Interviewer: What is the target, and where does the binder sit?

Designer: It is a DUF6396 domain-containing protein from Pseudomonadota. An 82-residue minibinder lays its third and fourth helices against a site made of helices and a proline-rich loop. All structures and changes in binding here come from computation, not measurement.

Interviewer: The target sequence is: MQISDRFDEAVKAYHQGTKNGNHLSAHILSYAFKAGKERGSNDFLDVETDEERARRYGIINTYLSDYEFMSPTVPDLDDIVPLPPAPLPEWDGKIAFQRWVEGNEPPKPSDELIKKLADKAGLDVKTGLPL

The binder starts as: MTKREAFEIVEEYLPESEEAWEEFLEEKIEEVGAEGLLEILLYAYDYLLEEYRKTKDKKDKAKLKKESVIVFESLEEIAAEQ

Each trial alters the best design so far, the parent. What comes of the binder substitutions I29E/K66R?

Designer: I29, in helix 2, has no lasting contact, while K66, in helix 4, rests on target M70. The pair ranks higher and becomes the parent. R66 keeps that packing and adds a hydrogen bond to M70's backbone. That plausibly explains the gain, though neither substitution is tested alone.

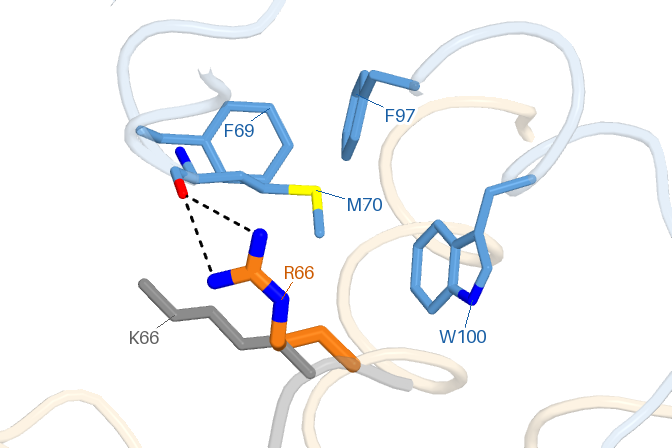
K66R near target F69, M70, F97 and W100, with the old side chain gray, the new one orange and target residues blue. Throughout, dashed lines are the polar contacts of just the one model drawn; only those that persist from model to model count as bonds in the text.

Interviewer: What about Y45F/L49V, in helix 3?

Designer: Y45 packs against target P107 and P109 and hydrogen-bonds to P107's backbone; L49 touches target P106. The change is predicted to diminish binding sharply. F45 meets target P109 and L131, and V49 still reaches P106. Phenylalanine lacks the hydroxyl for the backbone bond, a likely cost, although valine may contribute.

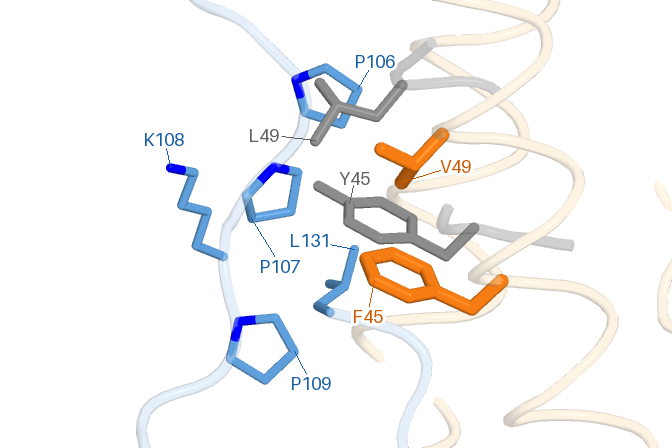
Y45F/L49V beside target P106, P107, P109 and L131.

Interviewer: And K59Y/R66V?

Designer: K59, in helix 4, bonds to the backbone of target D66 and lies along Y67 and F69; R66 holds target M70. This ranks lower. Y59 touches only Y67, and V66 packs against target M70, F97 and W100. Both backbone bonds vanish, and hydrophobic contact apparently cannot compensate.

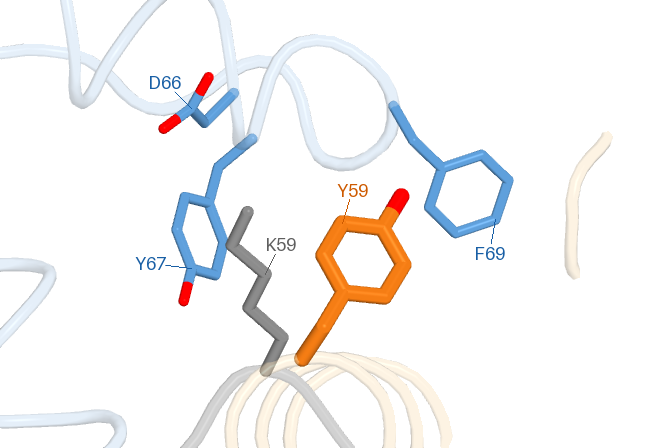
K59Y beside target D66, Y67 and F69.

Interviewer: How does F72M/E81K fare?

Designer: In helix 4, F72 covers target P107, P109 and L113, and E81's backbone bonds to target K120. The pair is predicted to be tolerated, with no gain, so the parent stays. M72 retains only P109 and K81 has no stable partner. New contacts from binder L75 and A79 to target L113 and K116 may offset the losses.

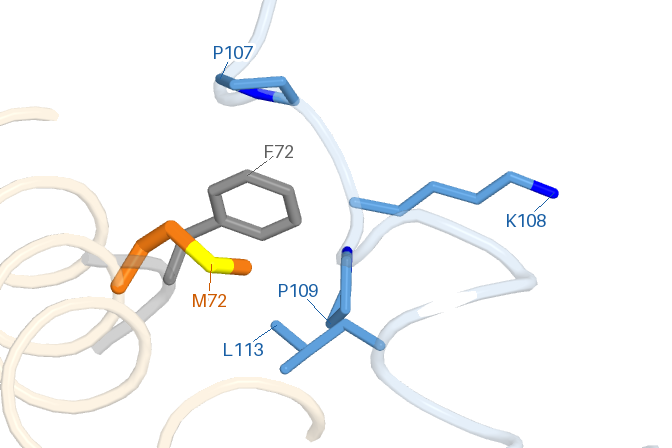
F72M beside target P107, K108, P109 and L113.

Interviewer: What happens with L38I/E39Q/R53I?

Designer: Along helix 3, L38 touches target L117 and A121, E39 has no regular partner, and R53 forms a salt bridge with target E105. The trio is expected to reduce affinity. I38 adds target K120 and Q39 reaches target L123, but I53 loses contact. The missing charge pair may outweigh the extra packing.

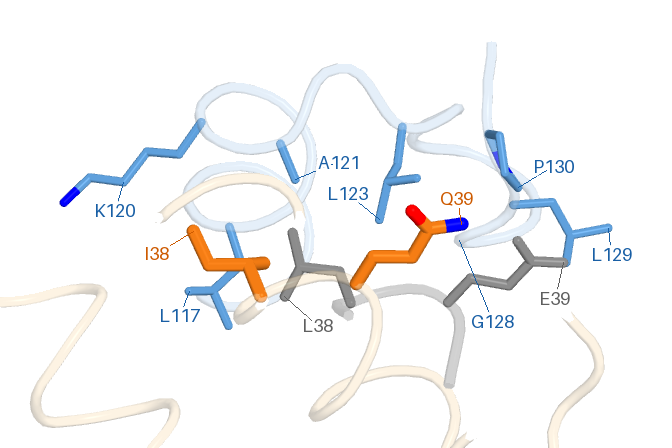
L38I/E39Q near target L117, K120, A121 and L123.

Interviewer: And Y45E/A62Y?

Designer: Y45 bonds to target P107, and A62, in helix 4, nestles against target Y67, M70 and V101. The variant ranks far lower. E45 keeps only target P109, while Y62 has the same neighbours as alanine. The lost bond and crowding by the new ring are both plausible causes.

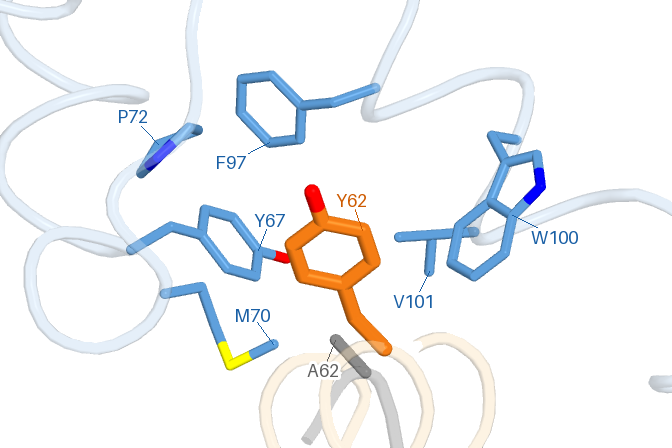
A62Y among target Y67, M70, W100 and V101.

Interviewer: What does K65R/S68R/A79G do?

Designer: All lie in helix 4. K65 bonds to the backbones of target W100 and N104, S68 touches target P106, and A79 meets target K116 and L117. This is predicted to be severely damaging. No reliable placement emerges, so contacts cannot explain it. The arginines may fit poorly, and glycine may loosen the helix.

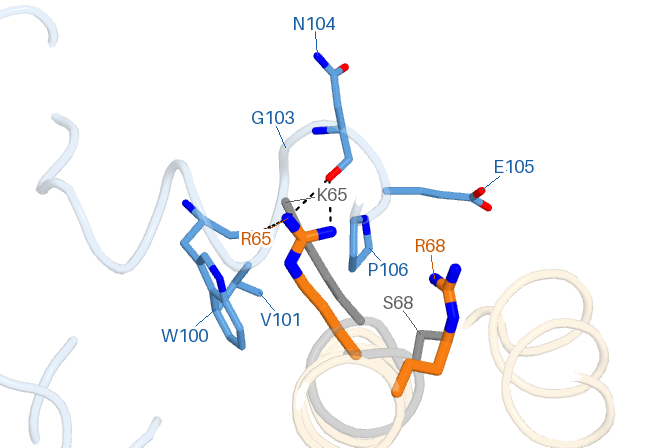
K65R/S68R near target W100, N104 and P106.

Interviewer: How about E35H/Y45W?

Designer: E35, in helix 3, only grazes target A121 and L123; Y45 supplies the bond to target P107. The ranking is essentially unchanged, and the parent stays. H35 rests on L123, while W45 packs against target K108 and P109 and preserves the bond. Tryptophan's ring NH can donate a hydrogen bond, unlike phenylalanine or charged glutamate, suggesting this position needs an aromatic donor.

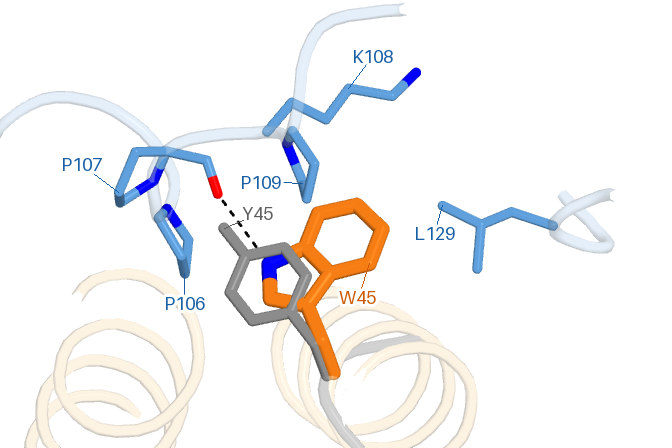
Y45W beside target P107, K108 and P109.

Interviewer: And L49I/E81H?

Designer: L49 sits on target P106, and E81's backbone bonds to target K120. Binding is predicted to diminish. I49 still touches P106, while H81 loses contact. Since losing that bond is tolerated in the trial with E81K, I suspect position 49: isoleucine, like valine, branches near the backbone and suits helices less than leucine.

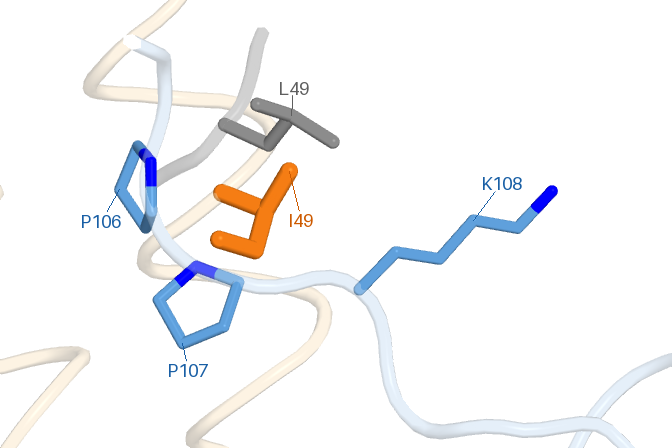
L49I beside target P106, P107 and K108.

Interviewer: Where does E39V/F72Y land?

Designer: E39 lacks a steady partner, and F72 spans target P107, P109 and L113. It ranks lower. The binder shifts, V39 brushes target A121, and Y72 keeps only P107. Binder L42 gains packing, but L75, I78 and A79 leave target L117. The added hydroxyl may suit this nonpolar patch poorly, though valine could share the blame.

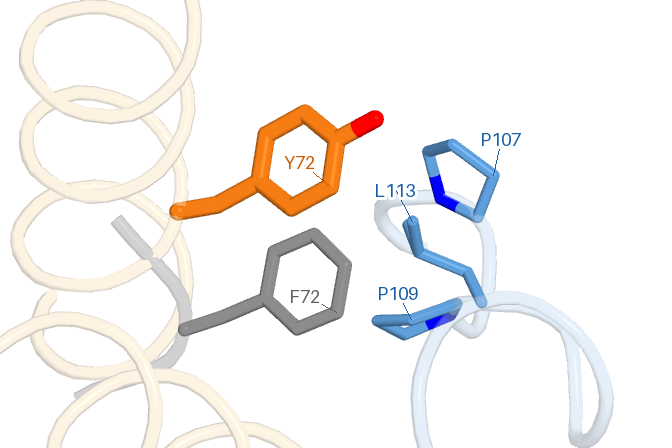
F72Y beside target P107, P109 and L113.

Interviewer: What of R53D/K63I/K65N?

Designer: R53 pairs with target E105, K63 in helix 4 touches target F69, and K65 bonds to target W100 and N104. This is expected to reduce affinity greatly. I63 keeps F69, but D53 loses the salt bridge, and N65 lies against target E105 and P106 without either backbone bond. Asparagine is probably too short, and aspartate may repel E105.

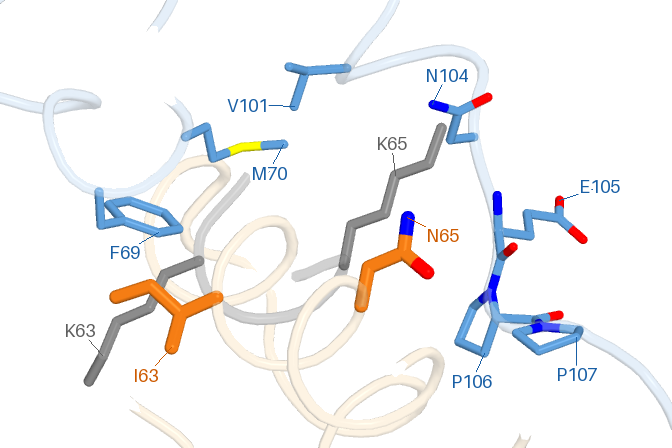
K63I/K65N near target F69, N104, E105 and P106.

Interviewer: And Y43F/K63L/S68T?

Designer: Y43, in helix 3, touches target P130, while K63 and S68 meet target F69 and P106. The set is predicted to boost binding and is carried forward. F43 has no persistent contact here, L63 and T68 keep their partners, and binder V69 joins in on P106. More hydrophobic side chains probably suit those two rings, but no single substitution can take the credit.

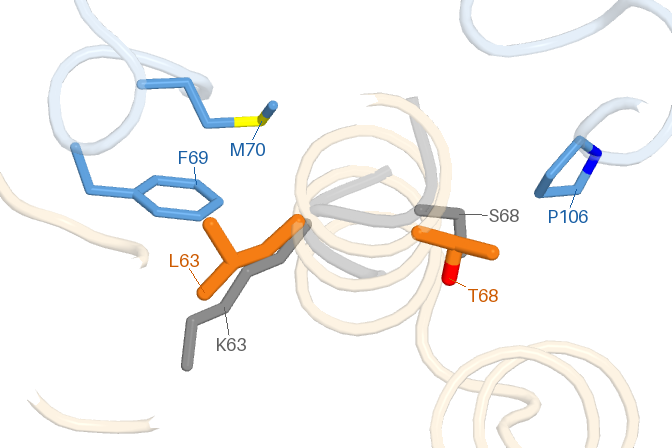
K63L/S68T beside target F69, M70 and P106.

Interviewer: What does K59E/K65R do to that parent?

Designer: K59 bonds to the target backbone at D66, and K65 at W100 and N104. The pair ranks far lower, with no dependable pose to interpret. Glutamate could repel D66. Every trial replacing K65 fares badly, hinting that lysine's reach and compact tip matter, though other substitutions always accompany it.

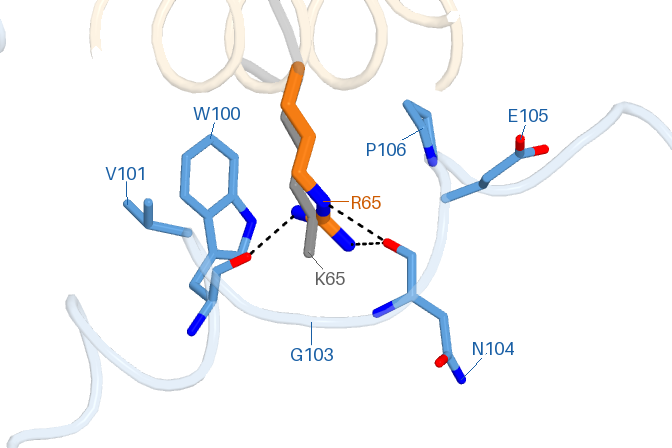
K65R near target W100, G103, N104 and P106.

Interviewer: How about Y52L/L63H/A79E?

Designer: Y52, in helix 3, lies over target E105 and P106, L63 on target F69, and A79 against target K116 and L117. These are predicted to be highly damaging. The binder's position becomes uncertain, so I can only guess that removing a ring and making two nonpolar contacts polar spoils the packing.

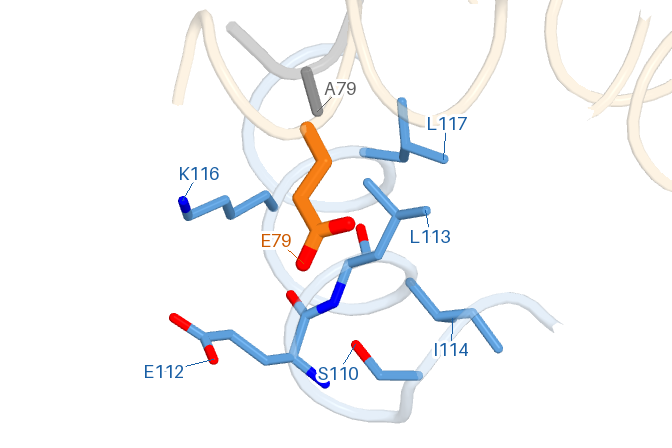
A79E near target L113, K116 and L117, with the variant overlaid on the earlier design's pose.

Interviewer: And L38M/I70Q?

Designer: L38 touches target L117; I70, in helix 4, makes no consistent contact. The pair is expected to enhance affinity and becomes the parent. M38 stays on L117 and Q70 remains unengaged. Binder L42 gains L117, while L75 moves from it to target P109 and L113. Flexible methionine may let the helices settle differently, but the contacts give no clear cause.

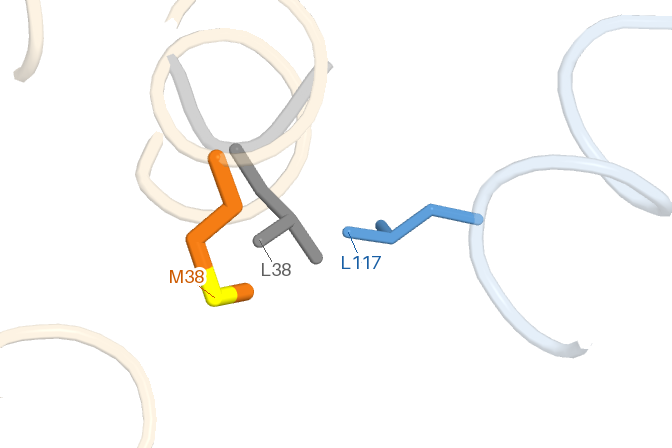
L38M beside target L117, with the old binder overlaid on the new pose.

Interviewer: What comes of E35R/R66S?

Designer: In this parent, E35 forms salt bridges with target K116 and K120, while R66 bonds to target M70 and packs against it and W100. The variant ranks lower. R35 rests on target A121 and L123 instead, and S66 hardly reaches its partners. Losing the charge pairs, the backbone bond or both probably accounts for it.

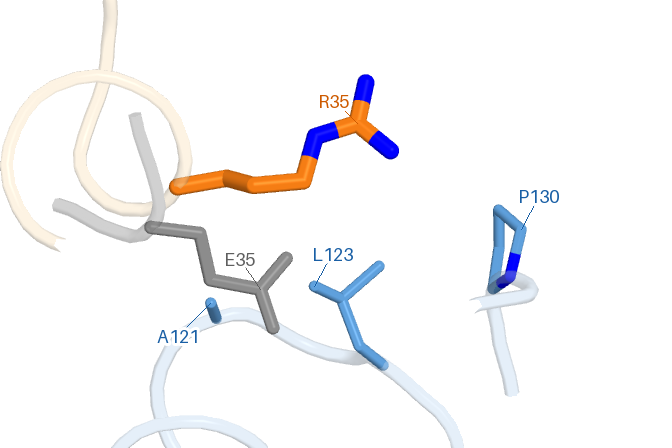
E35R near target A121, L123 and P130, with the old binder overlaid on the new pose.

Interviewer: And A62I/F72Y?

Designer: A62 fits against target M70 and V101, and F72 along target P107, K108 and P109. Binding is predicted to diminish steeply. Y72 keeps those partners, and I62 adds target Y67 and F69, but binder K59 loses Y67 and its bond to target D66. Bulk at position 62 may displace that lysine, although F72Y also appears in an earlier setback.

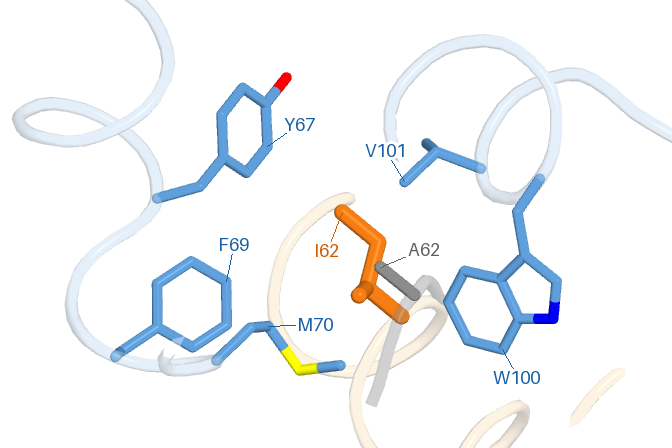
A62I among target Y67, F69, M70 and V101.

Interviewer: Which design comes out best?

Designer: The one carrying I29E/L38M/Y43F/K63L/K66R/S68T/I70Q, which ranks far higher than the start and has a confidently predicted interface: MTKREAFEIVEEYLPESEEAWEEFLEEKEEEVGAEGLMEILLFAYDYLLEEYRKTKDKKDKALLKRETVQVFESLEEIAAEQ

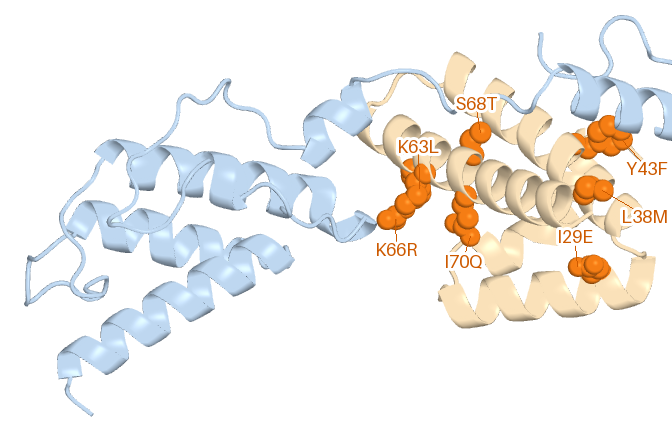
The final complex, with the target pale blue, the binder pale orange and side chains that differ from the start as orange spheres.

Interviewer: So what does this target want from a binder?

Designer: The predictions favor hydrogen bonds to its backbone: from binder K59 to target D66, K65 to W100 and N104, R66 to M70, and tyrosine or tryptophan at 45 to P107. They favor covering the target's loop prolines with binder L49, Y52, T68, V69 and F72, with methionine tolerated at 72. Nonpolar M38, L42 and L75 suit the target helix around L113 and L117, and binder L63 suits target F69. Binder E35 and E39 complement target K120, as R53 does target E105.

Because the substitutions come in groups, the cautions are inferences. The predictions favor keeping binder position 62 small and avoiding valine or isoleucine at 49, tyrosine at 72, charge reversals at 35, 53 or 59, and replacement of K65, even by arginine.